Editing a minibinder against a Mesorhizobium chitooligosaccharide deacetylase

The starting design was a 65-residue minibinder that lay with its fifth strand paired against a strand of its target, the chitooligosaccharide deacetylase of Mesorhizobium. All structures and binding outcomes described here were computed, and none was measured experimentally.

Target sequence: MTLFRFVIAAVLMSTLPAHGADRTIYLTFDDGPLSGTGNILDVLQASQVPATLFMVGMHAEASASNKMLVRRAKTMPLVTIGNHSYSHAYNHYRHFYGDTEGVVADMLKANAVLGLKPAVHARLPGRDVFRLPSMSKDDNSLGPAQAGREDPDYEFVAASGFYLYGWDHEWVR

Starting binder sequence: MDDKDYKEIKIKLSSKSNFSVEAKLKDGDEIKFKEDDDGIELIIKLRKDSKDEPIFIHISEFDKS

The predicted pose of the binder on its target:
């Protein structure tokens, strides 16, 4: 459901030329608000490019300036604020993902801080950026106790009011 | 291929050391960086004849300290 809505919105909001075949582009930013977020918003406003900013609740609370960036992003019709957890797992992903109810609680806390209402676009912390391209199928964000539980755990989080994004892991160029 | 066969998106970021970019591109699609004193310009070139598969472009922010 969320992917279909997001895809439709992204296609309709695209500034790409009307001739030729359309491609759906999801431009997404993770981990804000941070020192560079104001520039990102400036660029998005100037270019009129639709985007989703998956924000960390703790970062949003970190300063009055960051609170202002969240409020600014909410005023921009082409910008969607998504949930990137409250704590970003404190960068201890195996511990964080060992307690799926704790994951939901952390995500709900971020909803409150960011002023987001269910159902919420979300990307879970600790994705792909930490994997080496040549490594096998191991997900360093998951511990051995989670083997075989990945799908039911993600379904549990989704059923708690979230549209989850970003299952693809990717290298950096 | 020449420029008329591509759709181009340019994004200028002011802090060249405060983000990473991740994208799963198909053959022929390109992502390039152009750096100057004011920051980094991200240039995304997508082939016009590509299928309707969605593309995620992930930009992760971080602070140096």
């Amino acid at each position: 459901m969320t992917l279909f809505r997001f895809v439709i919105a992204a296609v309709l909001m695209s500034t790409l030329p009307a001739h030729g075949a359309d491609r759906t582009i999801y431009l997404t930013f993770d981990d804000g608000p941070l020192s560079g977020t104001g520039n990102i918003l400036d660029v998005l406003q100037a270019s009129q490019v639709p985007a989703t900013l998956f924000m960390v609740g703790m970062h949003a609370e970190a300063s009055a300036s960051n609170k202002m960036l969240v409020r600014r992003a909410k005023t921009m019709p082409l910008v969607t604020i998504g949930n990137h957890s409250y704590s970003h797992a404190y960068n201890h992903y195996r511990h964080f993902y060992g307690d799926t109810e704790g994951v939901v609680a952390d995500m709900l806390k971020a909803n409150a801080v960011l002023g987001l209402k269910p159902a919420v676009h979300a990307r879970l912390p600790g994705r792909d950026v930490f994997r080496l391209p040549s490594m096998s199928k191991d997900d360093n964000s998951l511990g051995p106790a989670q083997a075989g539980r990945e799908d039911p755990d993600y379904e549990f989080v989704a059923a708690s009011g979230f549209y989850l994004y970003g299952w693809d892991h990717e290298w950096v160029r | 291929m020449d420029d008329k066969d591509y759709k181009e998106i340019k994004i200028k970021l002011s802090s060249k050391s405060n983000f990473s970019v991740e994208a799963k591109l198909k053959d022929g699609d390109e992502i390039k960086f152009k750096e100057d004193d004011d920051g980094i310009e991200l240039i995304i070139k997508l082939r016009k004849d590509s299928k309707d598969e969605p593309i995620f472009i992930h930009i992760s922010e971080f602070d140096k300290s």

Binder residues I55, I57, I59 and E61 formed a ladder of backbone hydrogen bonds with target T24, Y26, T28 and D30. Beside it, binder L46 and I11 rested on target I25 and L27. At one end, binder K7 and D29 made salt bridges to target D22 and R23; at the other, binder E61 and D63 hydrogen-bonded to target T37 and S35.

1. The first round changed K to S at position 12 and I to Y at position 55, giving a poorer predicted binder. Binder K12 had only grazed target V43, whereas I55 had paired with target T24 and Y26 and leaned on R23. The variant could not be placed reliably. A bulky ring may have disturbed the pairing, though neither edit was tested alone.

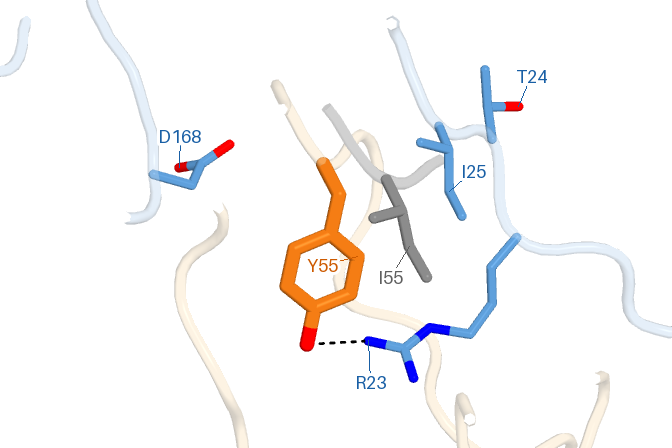
I to Y at position 55 near target R23, T24 and I25, with the old side chain gray, the new one orange and target residues blue. Each close-up shows one of several predicted models, with close polar atoms joined by dashes; the text follows the consensus of the predictions, so the two can differ.

2. With K to R at position 12, E to S at position 22 and I to V at position 55, predicted binding was about unchanged. Valine, β-branched like isoleucine and well suited to a strand, kept the same contacts. The pose shifted, binder S22 reached the backbone of target D168, and binder E61 lost its packing against target T37 and I40. Gains and losses perhaps cancelled, and the edits were not kept.

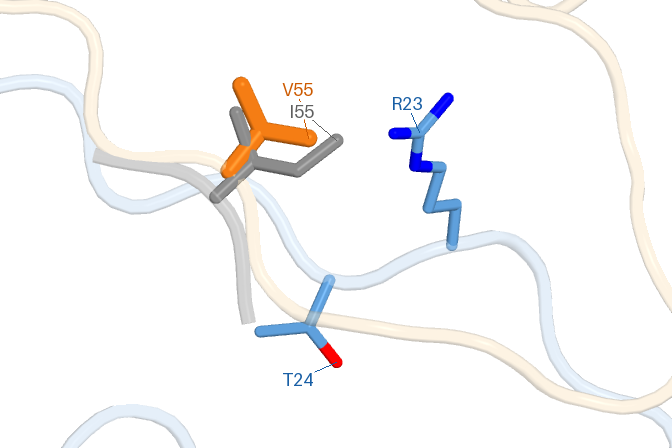
I to V at position 55, beside target R23 and T24.

3. The variant with I to P at position 11 and K to E at position 48 underperformed in silico. Binder I11 had rested on target L27, while K48 had scarcely met the target. No dependable pose emerged. Proline lacks an amide hydrogen and fits poorly within strands, making it the likelier cause.

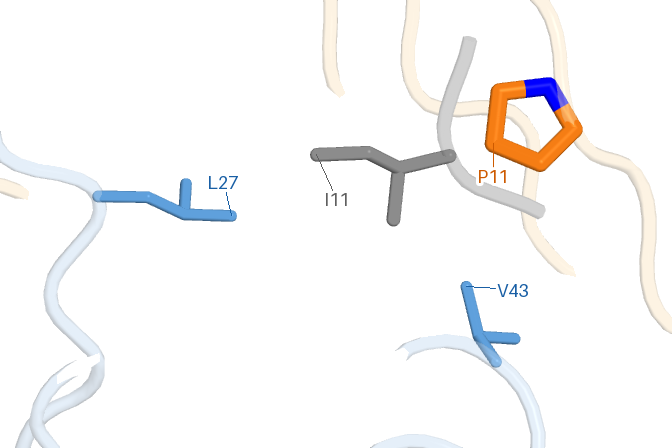
I to P at position 11, with the variant overlaid on the earlier pose near target L27 and V43.

4. Changing P to L at position 54 and H to Q at position 58 made no real difference in silico. Binder L54 extended proline's contact with target Y26 to T24 and M135. Binder Q58 hydrogen-bonded to target D30 and lay against W167, where histidine had made only glancing contacts. The salt bridge from binder K7 to target D22 disappeared, possibly offsetting these gains, and the starting design stayed.

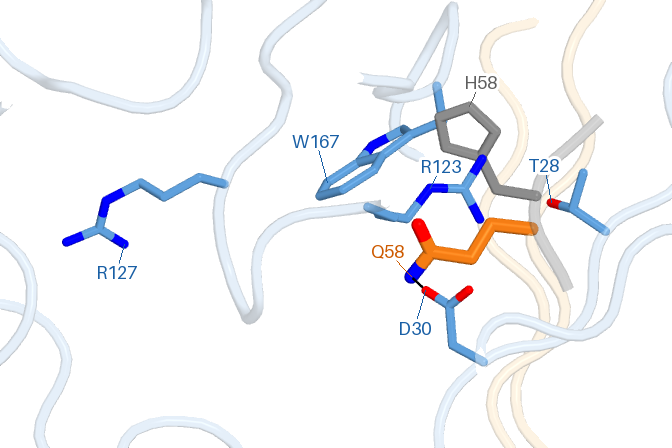
H to Q at position 58, among target T28, D30, R123 and W167.

5. A round combining L to F at position 46, R to M at position 47 and F to M at position 62 produced a poorer predicted binder. Its placement was uncertain. Of the original residues, only binder L46 had made substantial contact, with target I25, so phenylalanine may have been too large for that spot.

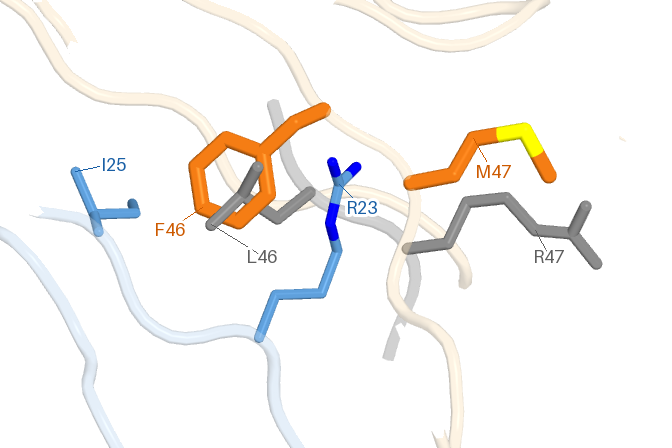
L to F at position 46 and R to M at position 47, near target R23 and I25.

6. Next came S to I at position 20 and I to V at position 59, and the pair underperformed in silico. Binder S20 had no lasting target contact, but I59 had paired with target T28 and D30 and covered F29. Trimming it could have loosened that packing, although without a trustworthy pose the other edit remained a suspect too.

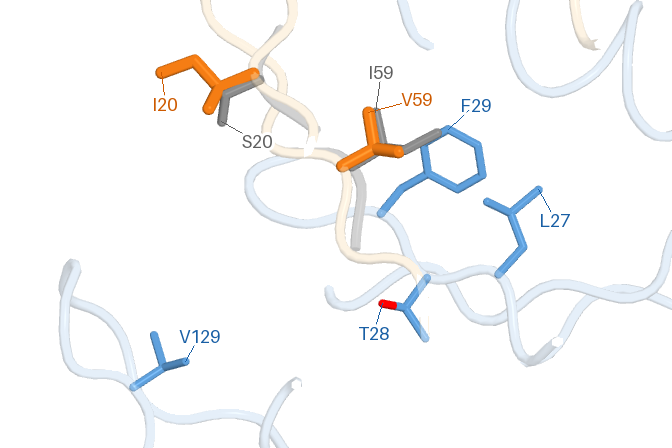
I to V at position 59 and S to I at position 20, with target L27, T28, F29 and V129.

7. Together, F to E at position 33, E to Q at position 53 and E to K at position 61 made a poorer predicted binder. It found no clear seat on the target. Binder E61 had hydrogen-bonded to target T37, near the start of a helix, where a carboxylate is generally more welcome than lysine. Binder F33 had no steady target contact, but a charge there might have unsettled the binder's own fold.

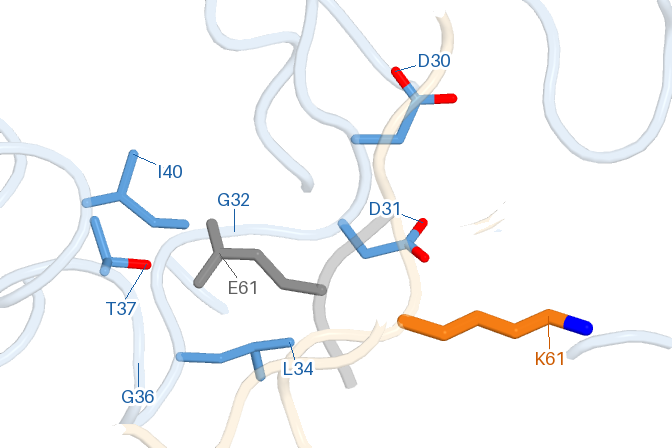
E to K at position 61, near target D30, G36, T37 and I40.

8. The design carrying D to L at position 29 and D to E at position 52 performed about level with the starting design in silico. Leucine gave up binder D29's salt bridge to target R23, while the longer binder E52 formed one with that same arginine. Target R23 had apparently just traded acidic partners, and neither edit was retained.

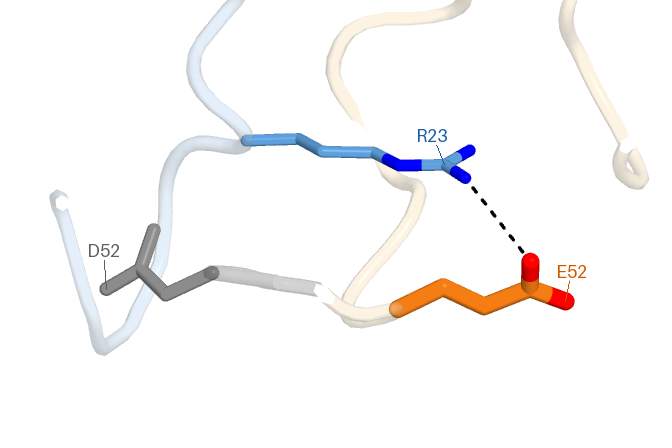
D to E at position 52 beside target R23, with the old binder overlaid on the new pose.

9. After edits of S to L at position 14, E to Q at position 53 and F to V at position 62, the design underperformed in silico. The original residues had only brushed the target, at N39, at R23 and T24, and at L34, respectively. No reliable complex was modelled, and those light contacts did not explain why.

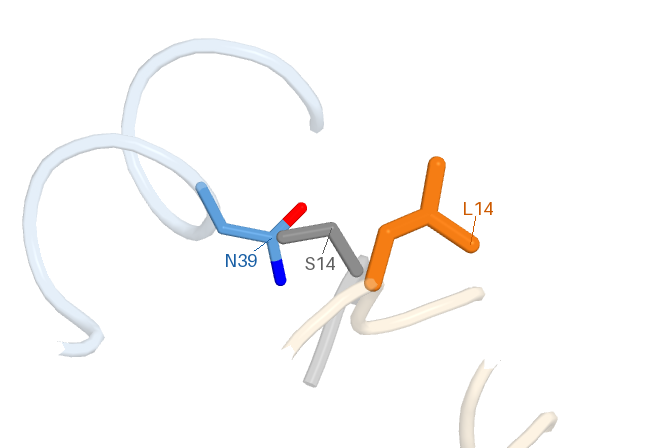
S to L at position 14, next to target N39.

10. Editing K to N at position 12, K to V at position 48 and P to T at position 54 yielded a poorer predicted binder. Its pose was unresolved. Both binder lysines had been peripheral, while P54 had sat against target Y26. Since leucine was tolerated there in round 4, that position may prefer a nonpolar side chain, though threonine's effect was not isolated.

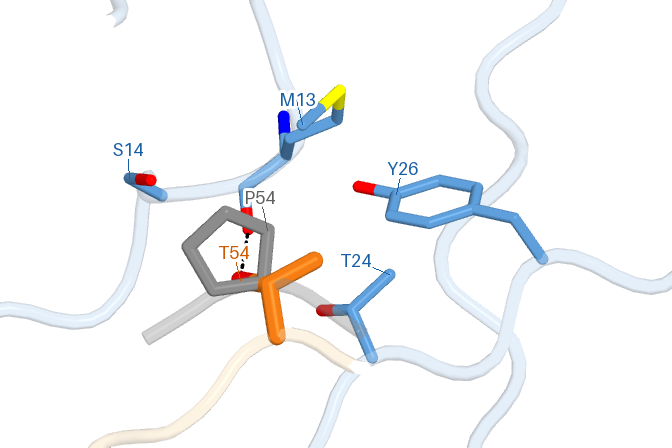
P to T at position 54, with target M13, S14, T24 and Y26.

11. With V to I at position 21 and E to H at position 61, the variant underperformed in silico. It could not be positioned with confidence. Binder V21 had hardly touched target V172, so suspicion fell on the loss of E61's side-chain hold on target T37. As with lysine in round 7, the missing carboxylate was a plausible cause.

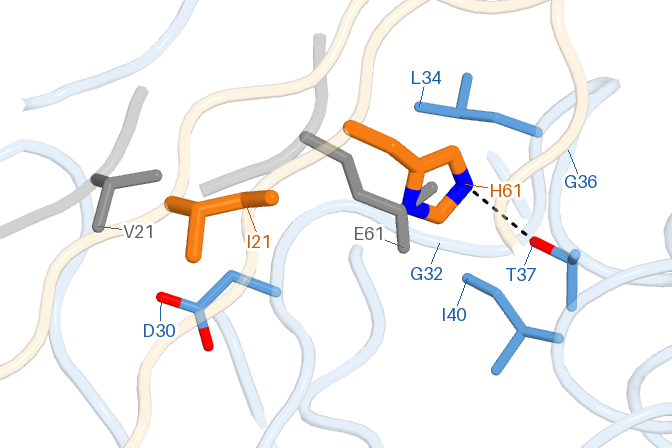
E to H at position 61 and V to I at position 21, with target D30, L34, T37 and I40.

12. Changing K to Y at position 7, F to Y at position 19 and D to E at position 63 gave a far better predicted binder. Binder Y7 exchanged lysine's salt bridge to target D22 for packing against target F4 and R23, both good partners for an aromatic ring. Binder Y19 lightly touched target G36 and I40, and binder E63 kept aspartate's contacts with target L34 and S35. The pose shifted, bringing binder K16 and S17 onto target S35 and G36. Both ends of the interface may have benefited, but no single edit could be credited. All three were carried forward in the best design so far.

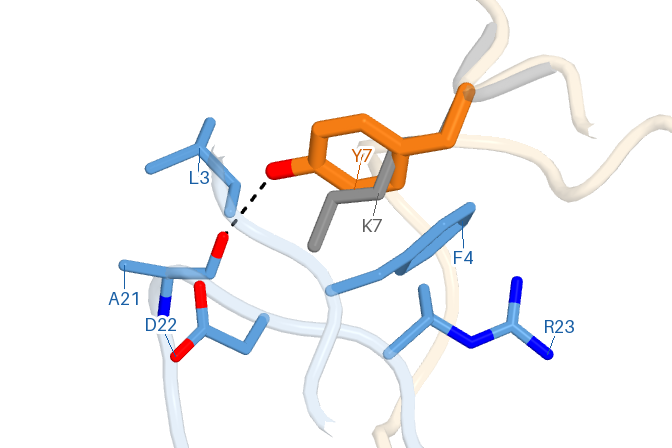
K to Y at position 7 near target F4, A21, D22 and R23, with the old binder overlaid on the new pose.

13. Adding K to D at position 24 and H to Y at position 58 left predicted binding on a par with the best design so far. Binder D24 lost lysine's salt bridge to target E170. Binder Y58 still lay against target R123 and W167, as histidine had in that design, but dropped the hydrogen bond to D30. Neither polar contact seemed essential, though a shifted pose may have compensated. The edits were set aside.

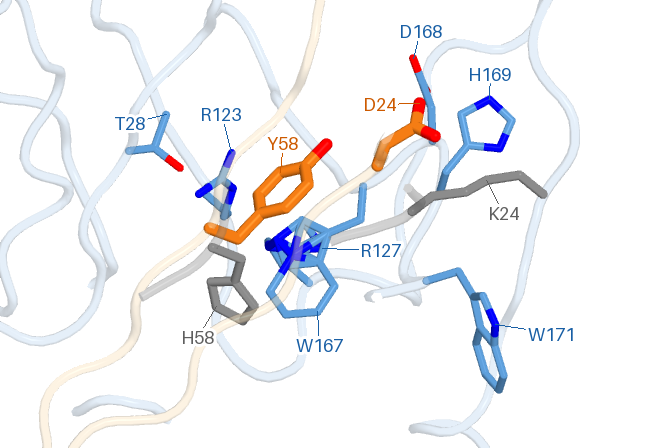
H to Y at position 58 and K to D at position 24, with target R123, W167, D168 and H169.

14. The combination of L to N at position 46 and H to N at position 58 was a far poorer predicted binder. No credible pose remained. Binder L46 had covered target R23 and I25, and binder H58 had nestled among target D30, R123 and W167. Small polar amides probably could not replace that packing, particularly against the nonpolar target I25.

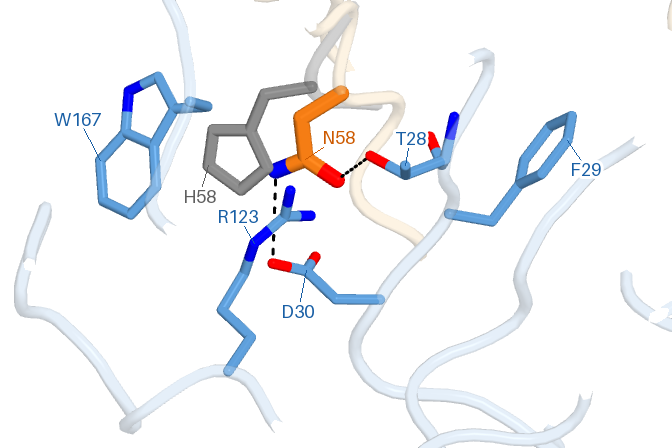
H to N at position 58, among target T28, D30, R123 and W167.

15. With I to L at position 11 and I to V at position 57, the variant outperformed the best design so far in silico. Binder L11 met target V43, where isoleucine had met L27. Binder V57 preserved the strand pairing and the contacts with target I25 and L27, and binder I59 now also reached target L27. The hydrophobic side chains seemed to have repacked more comfortably, and both edits were kept.

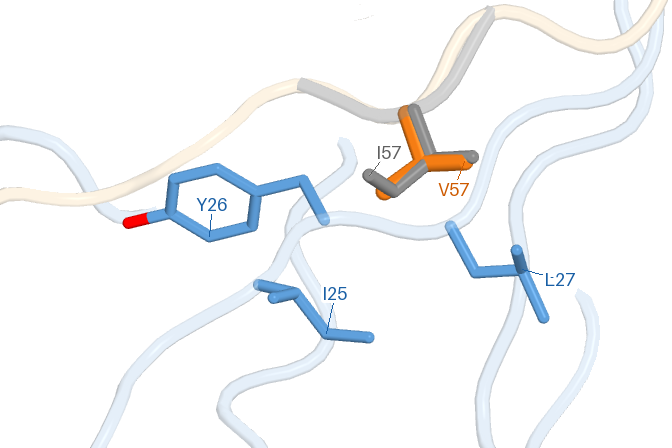
I to V at position 57, against target I25, Y26 and L27.

16. A round of K to D at position 4, I to A at position 55 and H to N at position 58 underperformed the round 15 design in silico. Binder position 4 made no steady target contact either way, and A55 kept its backbone pairing. Binder N58 hydrogen-bonded to target T28, D30 and R123 but lost histidine's packing, including that against W167. Polar bonds may have been a poor substitute for a ring, and alanine's weaker strand preference could have contributed.

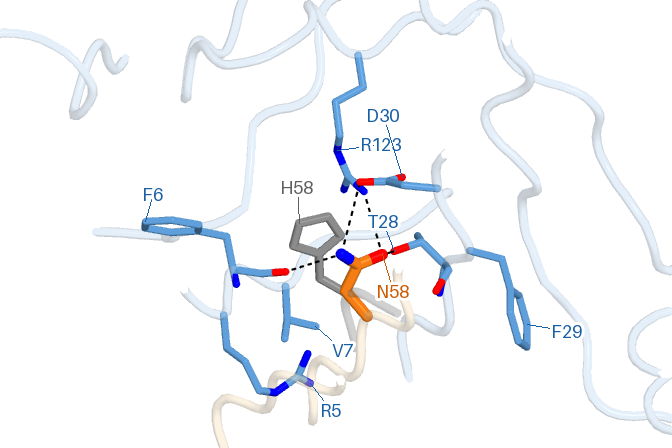
H to N at position 58, near target T28, F29, D30 and R123.

17. Editing K to R at position 12, V to I at position 57 and E to D at position 63 gave a poorer predicted binder than the best design so far. Binder R12 stayed peripheral, and I57 lost a backbone hydrogen bond to target T28 while keeping the strand pairing. The shorter binder D63 only skimmed target L34 and S35. Aspartate had reached them in the starting design, so glutamate's length may have mattered only after the pose shifted.

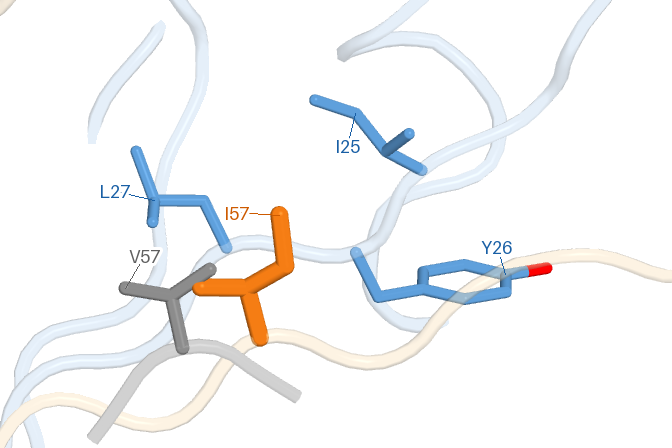
V to I at position 57, against target I25, Y26 and L27.

The best design overall came from round 15 and was a far better predicted binder than the start, with a confidently modelled interface. It carried Y7, Y19 and E63 from round 12, plus L11 and V57.

Final binder sequence: MDDKDYYEIKLKLSSKSNYSVEAKLKDGDEIKFKEDDDGIELIIKLRKDSKDEPIFVHISEFEKS

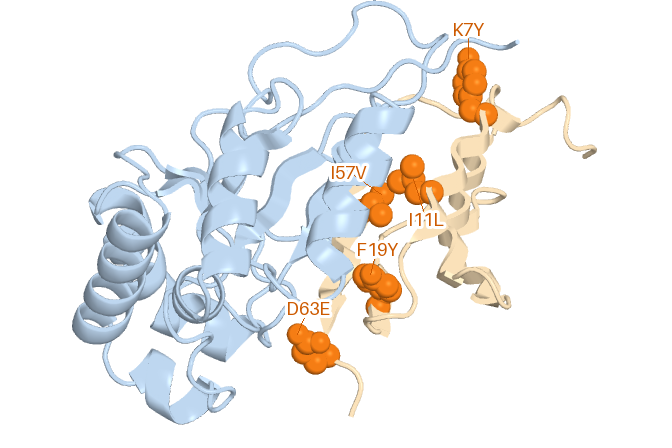
The whole final complex, with the target pale blue, the binder pale orange and the side chains that differ from the start as orange spheres.

The predictions favored a binder whose positions 55, 57, 59 and 61 paired with the target backbone from T24 to D30, with β-branched side chains at the first three. Binder L11, L46, V57 and I59 supplied aliphatic cover for target I25, L27, F29 and V43, while binder F56 lay among target Y26, F130 and W167. At the ends, the preferred design had tyrosine at binder position 7 against target F4 and R23, an acid within reach of target R23, and glutamates at binder positions 61 and 63 facing target L34 to T37. Binder position 58 accepted histidine, glutamine or tyrosine, each able to reach target W167. The binder changes to avoid, all inferred from combined edits, were proline at 11, phenylalanine or asparagine at 46, tyrosine or alanine at 55, asparagine at 58, valine at 59 and loss of the carboxylate at 61.